The binder covered a mostly helical face of bacterial acyl carrier protein, where a strip of leucine, valine and methionine side chains lies among aspartates and glutamates. The binder itself was a helical minibinder of 66 residues.

Target sequence: MDNQEIQNQVFAIISEKLDKKVSEISEKLNKNVSEISLMNDLGADSLDSVELVMGLEEKFDISIEDEKVEELKTIGDIVSYISANITTKG

Starting binder sequence: SPEIKRAIRELAEEIEERPREGKRDLKELEERGESGEVIREFRELLLRLMYALKGIWQIARALEKQ

Co-folded model of the target and the binder:
């Protein structure tokens, strides 16, 4: 699974869990999608972050340590982590 | 055992809706002007619940791989 496919799936999960369309927000903010902050740009709080991470764990069949949840602050952080963890598992 | 794996998954699926319900209740409490201390306490309980649910799902997935 390449990074673009991972990014697309991450977008879908974020949109679902946060009820936000990531592509529209990216265009409004004139930001690369990977630079979009979950908290600052999408309004996610700590509850949203855990729910999102659980969705990512289910989708990609990985385990994300509780301590890591707070470290995944941007969409790019998430995509990079998943890409590295799928490769390591597989 | 396959029955234990299924029971754990069914439990996780059944309680997965609880965090969504709790978040709606939290928003309702905020809209009613509930005290900041009550809001903070409720949020903390929800966060603990969500991490517990996360752990339950991690266990369920690990058992499926055995």
């Amino acid at each position: 699974m390449d990074n673009q496919e991972i990014q697309n799936q991450v977008f879908a999960i974020i949109s679902e869990k946060l009820d936000k369309k990531v592509s529209e927000i990216s265009e409004k903010l004139n930001k690369n999608v990977s630079e979009i902050s979950l908290m600052n740009d999408l309004g996610a709080d700590s509850l949203d972050s855990v729910e999102l991470v659980m969705g990512l764990e289910e989708k990609f069949d990985i385990s994300i340590e509780d301590e890591k949840v707070e470290e995944l602050k941007t969409i790019g952080d998430i995509v990079s982590y998943i890409s590295a963890n799928i490769t390591t598992k597989g | 055992s396959p029955e234990i794996k299924r029971a754990i998954r069914e439990l996780a699926e059944e309680i997965e809706e609880r965090p969504r319900e709790g978040k709606r209740d939290l928003k309702e409490l905020e809209e009613r002007g509930e005290s900041g201390e009550v809001i903070r306490e409720f949020r903390e309980l929800l966060l603990r619940l969500m991490y517990a649910l996360k752990g339950i799902w991690q266990i369920a997935r690990a058992l499926e791989k055995q």

All structures and binding outcomes here came from computation, and none was measured. Each variant made two mutations in the reference, meaning the best binder so far, and was compared with it.

## Variant 1: positions 43 and 57

Arg43→Tyr replaced a residue that formed a salt bridge with target Asp45 and rested on target Leu47. Trp57→Arg replaced one that only grazed target Met54. Predicted binding was essentially unchanged, and the starting design remained the reference.

Tyr43 lay against target Asp45 and Leu47 and hydrogen-bonded to the target backbone at Ser46 and Leu47. Arg57 leaned on target Met54 and paired with Glu58. These gains may have been offset by the lost salt bridge.

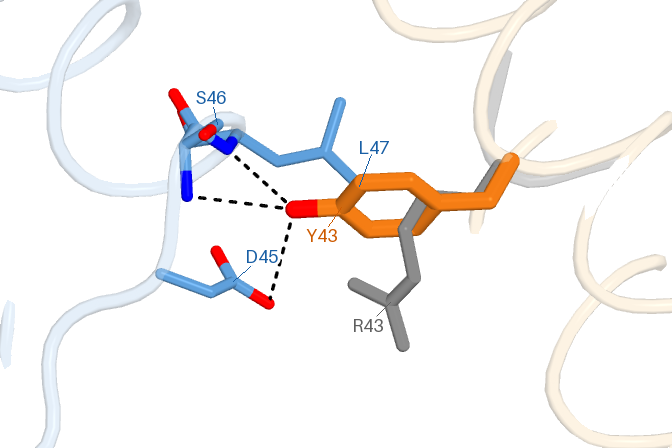
Arg43→Tyr beside target Asp45, Ser46 and Leu47, with the old side chain gray, the new one orange and target residues blue. Throughout, dashed lines are the polar contacts of just the one model drawn; only those that persist from model to model count as bonds in the text.

## Variant 2: positions 54 and 57

Lys54→Glu came with Trp57→Ile. While Trp57 hardly met the target, Lys54 lay across target Met54 and Glu57, formed salt bridges with Glu57 and Asp66, and hydrogen-bonded to the Ile64 backbone. The variant ranked far worse.

No reliable binding pose emerged. A likely cause was the negative charge placed between two target carboxylates, although Ile57 may have contributed.

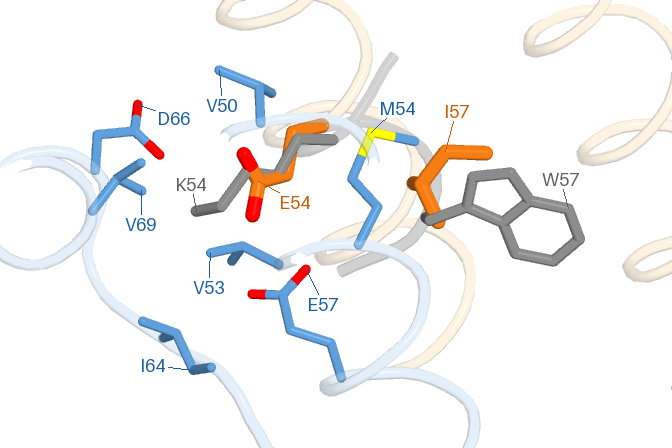
Lys54→Glu and Trp57→Ile, overlaid on the reference pose near target Val50, Val53, Met54, Glu57, Ile64 and Asp66.

## Variant 3: positions 23 and 50

Lys23→Asn and Met50→Arg changed two residues that touched target Leu47. Lys23 also made salt bridges to target Asp48 and Glu51, and Met50 covered target Val50 and Glu51. Predicted binding was sharply reduced.

The binder could not be placed with confidence. Arginine may have been costly to bury against the hydrophobic strip, and asparagine offered no charge to the nearby acids.

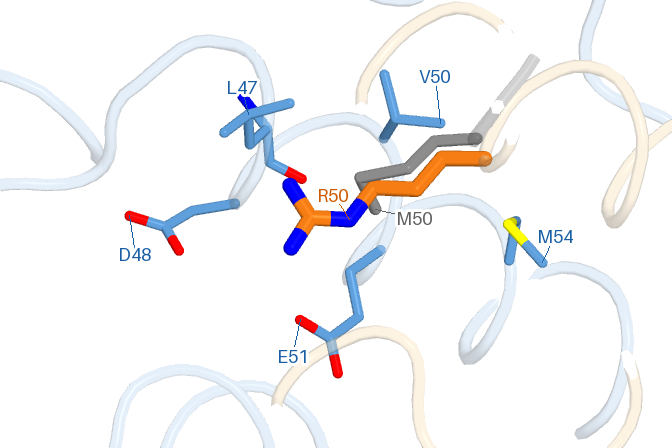
Met50→Arg, overlaid on the reference pose among target Leu47, Asp48, Val50, Glu51 and Met54.

## Variant 4: positions 23 and 65

Lys23→Glu and Lys65→Ile replaced two lysines, the first paired with target Asp48 and Glu51 and the second with target Asp61. This variant came out behind in the prediction.

Glu23 sat near the like charge of target Glu51, Ile65 found no lasting contact, and binder Met50 slipped off target Leu47. A poorer charge match to the acidic surface was the probable reason.

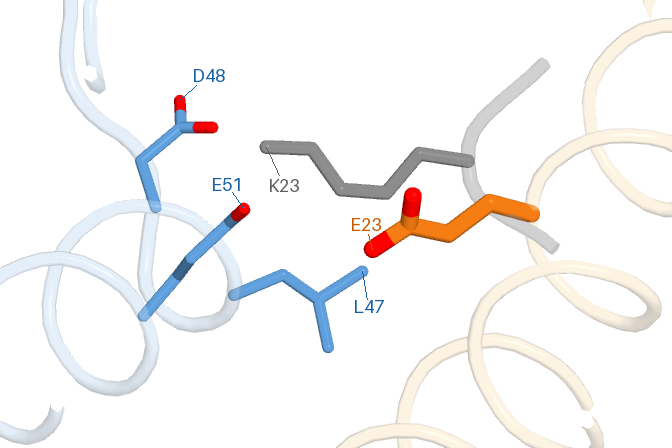
Lys23→Glu with target Leu47, Asp48 and Glu51.

## Variant 5: positions 54 and 65

Lys54→Asn changed the partner of target Glu57 and Asp66, and Lys65→Tyr changed that of target Asp61. The pair ranked far worse than the reference.

The prediction gave no trustworthy pose. Neither mutation added a negative charge, which suggested that losing these lysines was damaging even without new repulsion.

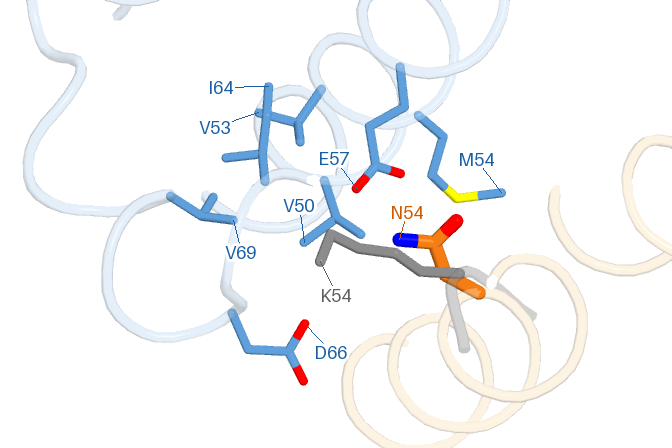
Lys54→Asn, overlaid on the reference pose near target Val53, Met54, Glu57, Ile64 and Asp66.

## Variant 6: positions 51 and 65

Tyr51→Ile replaced a ring that rested on target Val50 and Asp66, while Lys65→Arg changed the residue paired with target Asp61. Predicted binding was reduced.

Arg65 kept the salt bridge, but Ile51 scarcely reached either of the tyrosine's partners. The shorter, branched side chain probably could not cover the same surface.

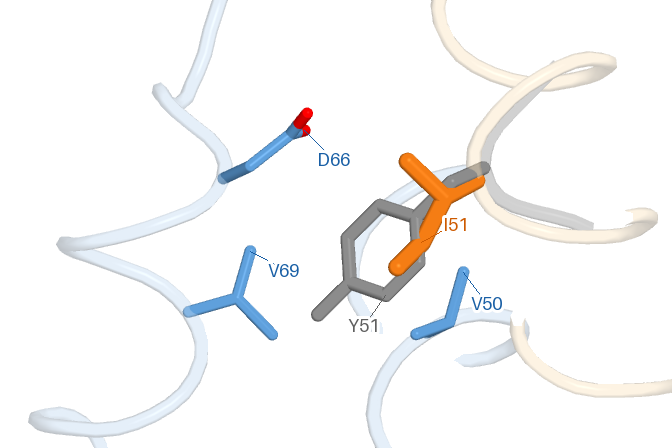
Tyr51→Ile facing target Val50, Asp66 and Val69.

## Variant 7: positions 43 and 47

Arg43→Val was combined with Leu47→Ser. Arg43 had engaged target Asp45 and Leu47, and the binder's own Leu47 had nestled against target Ser46 and Leu47. The variant fell far behind in the prediction.

Its pose was too uncertain to read. Since Arg43 had been replaced without a net penalty in variant 1, suspicion fell on the small, polar serine, though valine could not be cleared.

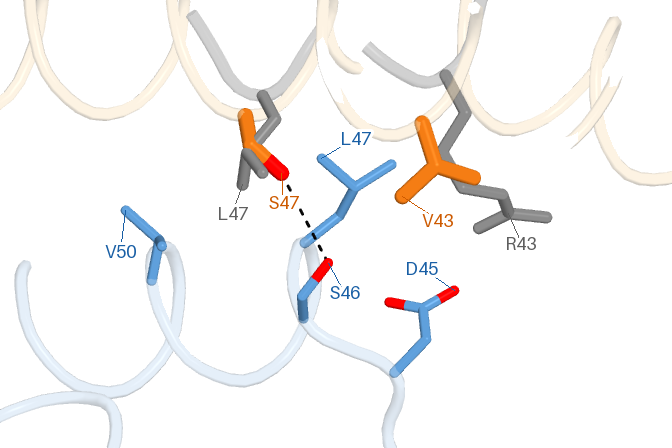
Leu47→Ser and Arg43→Val with target Asp45, Ser46, Leu47 and Val50.

## Variant 8: positions 23 and 58

Lys23→Tyr replaced the lysine bridging to target Asp48 and Glu51. Gln58→Val replaced a hydrogen-bond partner of target Glu57 and the Ile64 backbone. Together they ranked worse.

Tyr23 touched target Leu47 and hydrogen-bonded to Asp48, while Val58 only brushed target Glu57 and Ser63. Binder Leu46 and Met50 lost contact with target Leu47. New salt bridges from binder Lys27 to target Asp45 and Asp48 apparently did not make up for the losses.

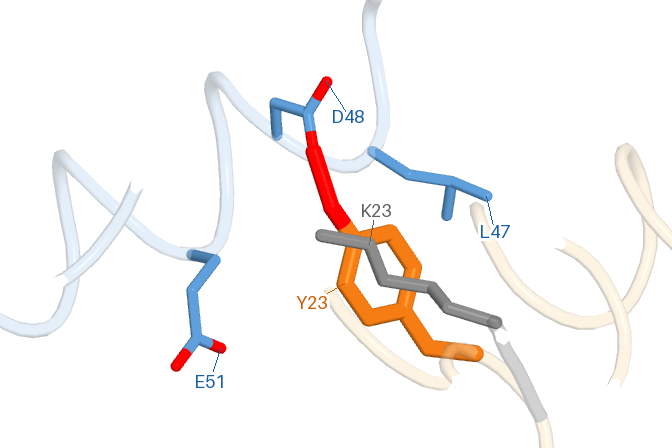
Lys23→Tyr next to target Leu47, Asp48 and Glu51.

## Variant 9: positions 50 and 61

Met50→Asn altered the residue covering target Leu47, Val50 and Glu51, and Arg61→Gln altered a salt-bridge partner of target Glu57. Predicted binding was greatly reduced.

No dependable complex was found. As in variant 3, a polar residue at position 50 came with the loss of a basic residue elsewhere, and either could have been responsible.

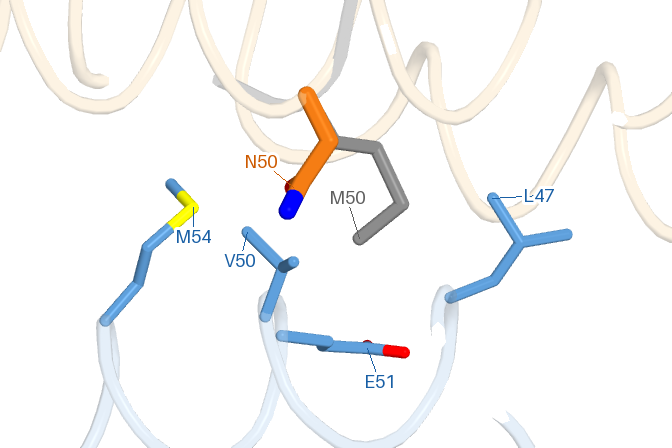
Met50→Asn, overlaid on the reference pose by target Leu47, Val50, Glu51 and Met54.

## Variant 10: positions 19 and 57

Pro19→Ala changed a first-helix residue with no stable target contact, and Trp57→Arg changed the one grazing target Met54. The variant came out far ahead in the prediction and became the reference, carrying both mutations forward.

Arg57 settled onto target Met54, and binder Arg61 gained a hydrogen bond to the target's Ile62 backbone. Ala19 stayed off the interface, but proline disrupts helices, so alanine may have steadied the fold. Neither mutation was tested alone, and Arg57 had brought no net gain in variant 1.

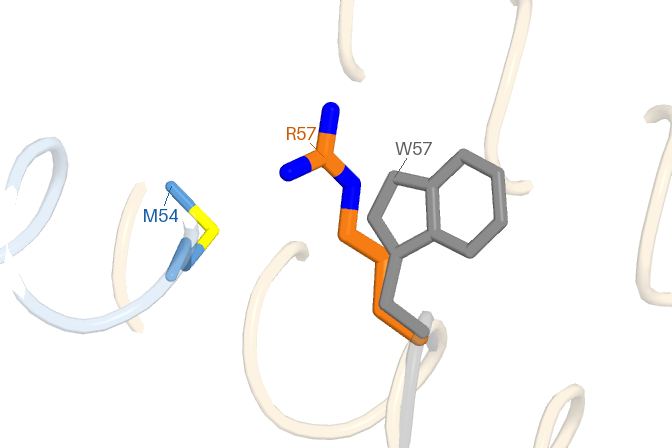
Trp57→Arg against target Met54.

## Variant 11: positions 53 and 57

Leu53→Phe and Arg57→Lys changed two residues resting on target Met54. The result ranked worse than the new reference.

Phe53 still touched that methionine, whereas Lys57 left it for a salt bridge with target Glu58. The bulky ring may have fitted less well, but the contacts did not settle the cause.

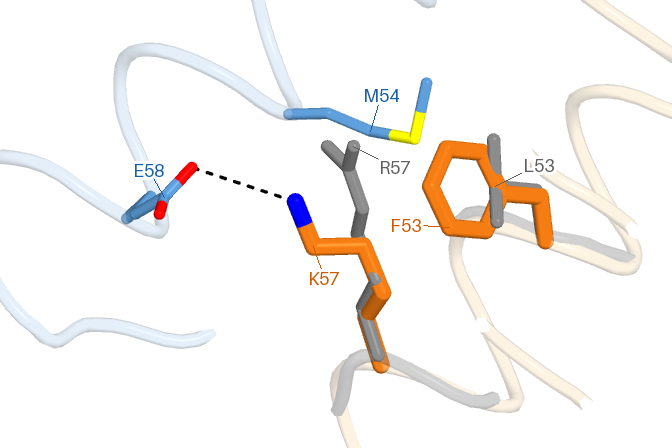
Arg57→Lys and Leu53→Phe with target Met54 and Glu58.

## Variant 12: positions 26 and 65

Leu26→Ala shortened a residue at the fringe of target Leu47, and Lys65→Arg again changed the partner of target Asp61. Predicted binding was reduced.

Ala26 had no consistent contact, Arg65 only skimmed target Asp61, and binder Arg43 came away from target Leu47. Leu26 may have braced the binder's helices, though the lost salt bridge could also have mattered.

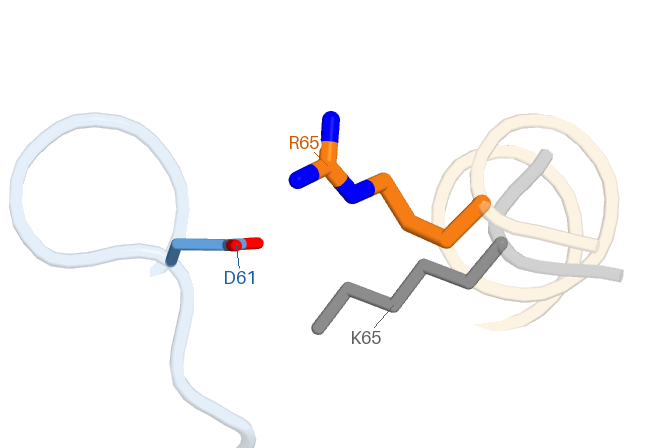
Lys65→Arg near target Asp61.

## Variant 13: positions 53 and 57

Leu53→Glu and Arg57→Ser revisited the two side chains lying on target Met54. The prediction put this variant about level with the reference, which was kept.

Glu53 maintained the contact, perhaps through its methylene groups. Ser57 lost it, and binder Arg61 gave up its hydrogen bond to target Ile62. Arg57 therefore seemed dispensable here.

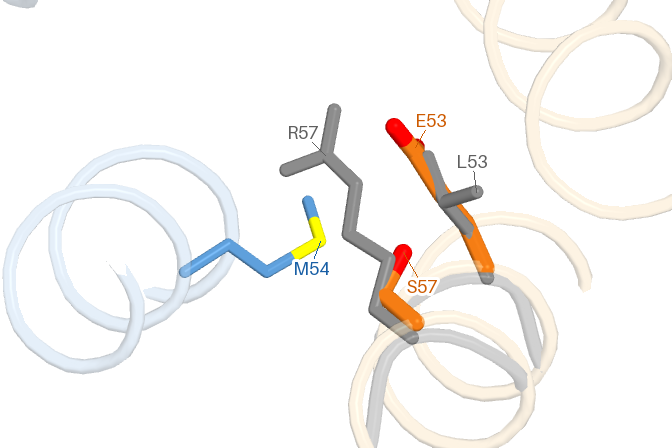
Leu53→Glu and Arg57→Ser around target Met54.

## Variant 14: positions 43 and 57

Arg43→Ala trimmed the side chain that met target Asp45 and Leu47, and Arg57→Lys swapped one lying on target Met54. Predicted binding was about the same, and neither mutation was retained.

Ala43 and Lys57 made only glancing contact with target Leu47 and Met54, respectively. Binder Lys23 picked up a salt bridge with target Asp48, which may have compensated.

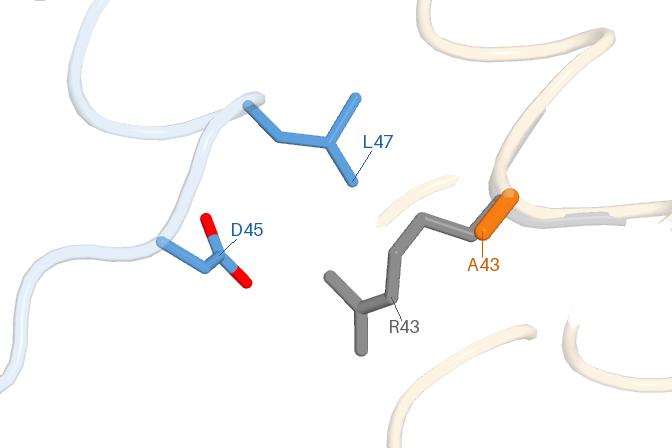
Arg43→Ala opposite target Asp45 and Leu47.

## Variant 15: positions 43 and 61

Arg43→Lys and Arg61→Lys both preserved charge. In this reference, Arg43 met target Asp45 and Leu47, while Arg61 lay on target Glu57 and Asp61, paired with Glu58 and hydrogen-bonded to the Ile62 backbone. The variant came out behind in the prediction.

Lys43 reproduced the old contacts. Lys61 kept the backbone bond, but moved its salt bridge to target Asp61 and lost the packing, hinting that arginine's broad, flat end mattered there.

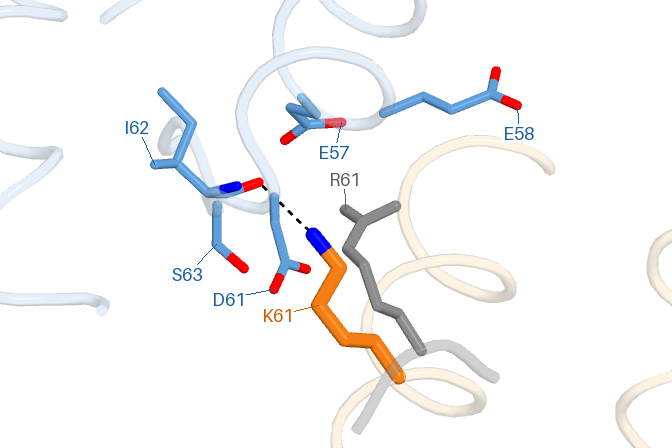
Arg61→Lys among target Glu57, Glu58, Asp61, Ile62 and Ser63.

## Variant 16: positions 15 and 43

Ile15→Thr changed a residue without stable target contact, and Arg43→Tyr again replaced the partner of target Asp45 and Leu47. Predicted binding was improved, and both mutations passed into the new reference.

Thr15 remained off the interface. Tyr43 lay against target Asp45 and Leu47 and hydrogen-bonded to the backbone of Ser46 and Leu47, adding a hydrogen bond to Asp45 that was absent in variant 1. This close fit may have helped, but tyrosine had given no net gain in that earlier setting, and an indirect effect of Thr15 remained possible.

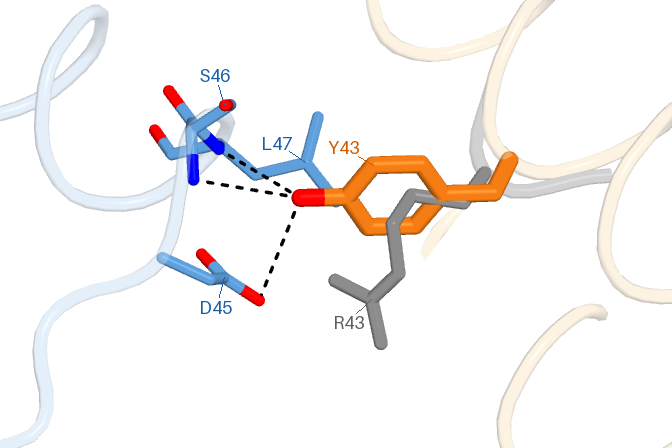
Arg43→Tyr with target Asp45, Ser46 and Leu47.

## Variant 17: positions 53 and 57

Leu53→Val and Arg57→Gln shortened two residues in contact with target Met54. This combination ranked worse.

Val53 held its contact, but Gln57 hardly reached the methionine, which binder Glu16 now touched. Binder Arg20 paired with target Glu51 while approaching the like charge of target Lys17. That repulsion, or valine's low preference for helices, might explain the drop.

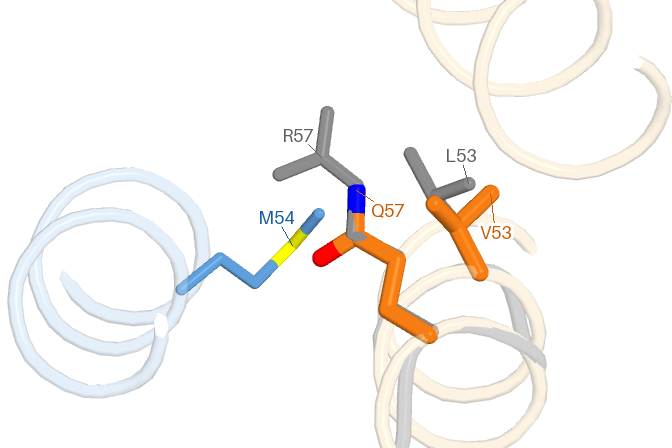
Arg57→Gln and Leu53→Val beside target Met54.

## Variant 18: positions 51 and 58

Tyr51→His changed the ring on target Val50 and Asp66. Gln58→Arg changed a residue that touched target Glu57 and Ser63 and hydrogen-bonded to Glu57 and the Ile64 backbone. Predicted binding was reduced.

His51 kept both contacts and added a hydrogen bond to target Asp66, whereas Arg58 touched only target Ser63. Losing glutamine's hydrogen bonds seemed the likelier cause.

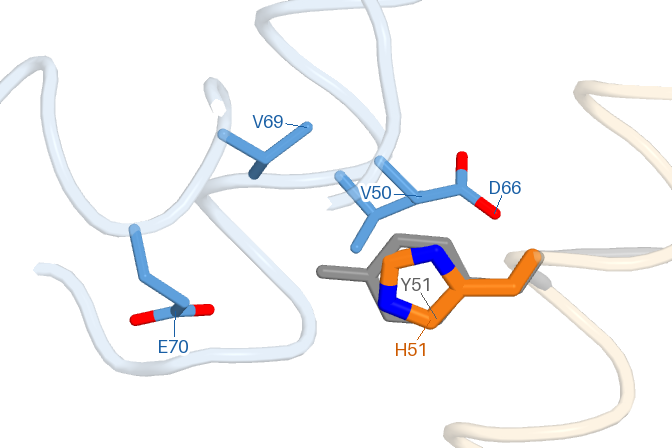
Tyr51→His near target Val50, Asp66, Val69 and Glu70.

## What the predictions favored

The best design was variant 16, which carried Ile15→Thr, Pro19→Ala, Arg43→Tyr and Trp57→Arg. It ranked far better than the start and had a confidently predicted interface.

Final binder sequence: SPEIKRAIRELAEETEERAREGKRDLKELEERGESGEVIREFYELLLRLMYALKGIRQIARALEKQ

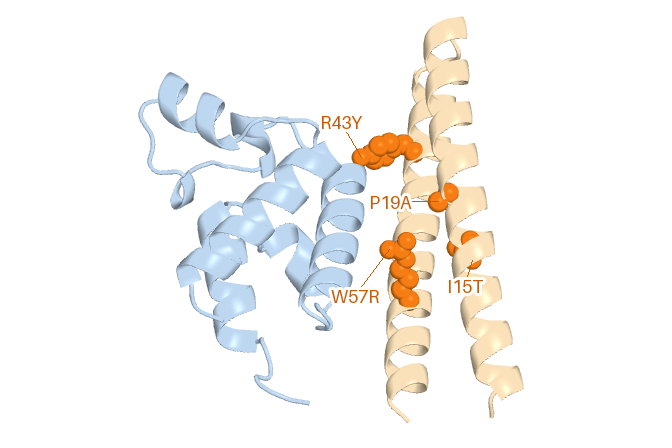
The final complex, with the target pale blue, the binder pale orange and side chains that differ from the start as orange spheres.

Because mutations came in pairs, the preferences of single positions are inferences. The binder's second helix carried most of the interface, and the predictions favored nonpolar cover for the target's central strip: binder Leu46 and Leu47 on target Leu47, Met50 and Tyr51 on target Val50, and Leu53 on target Met54. Tyrosine suited position 43 and arginine position 57, although both sites tolerated alternatives. In the first helix, the favored designs had alanine in place of proline at position 19.

Around the strip, the predictions favored well-placed positive charges and hydrogen bonds: Lys54 between target Glu57 and Asp66, Lys23 by target Glu51, Arg61 and Lys65 near target Asp61, and Gln58 reaching the target's Ile64 backbone. Every variant that replaced one of these ranked worse, even when the charge was kept. The changes most worth avoiding were those in variants that lost a reliable pose: replacing Lys54, or putting a polar side chain at binder position 47 or 50.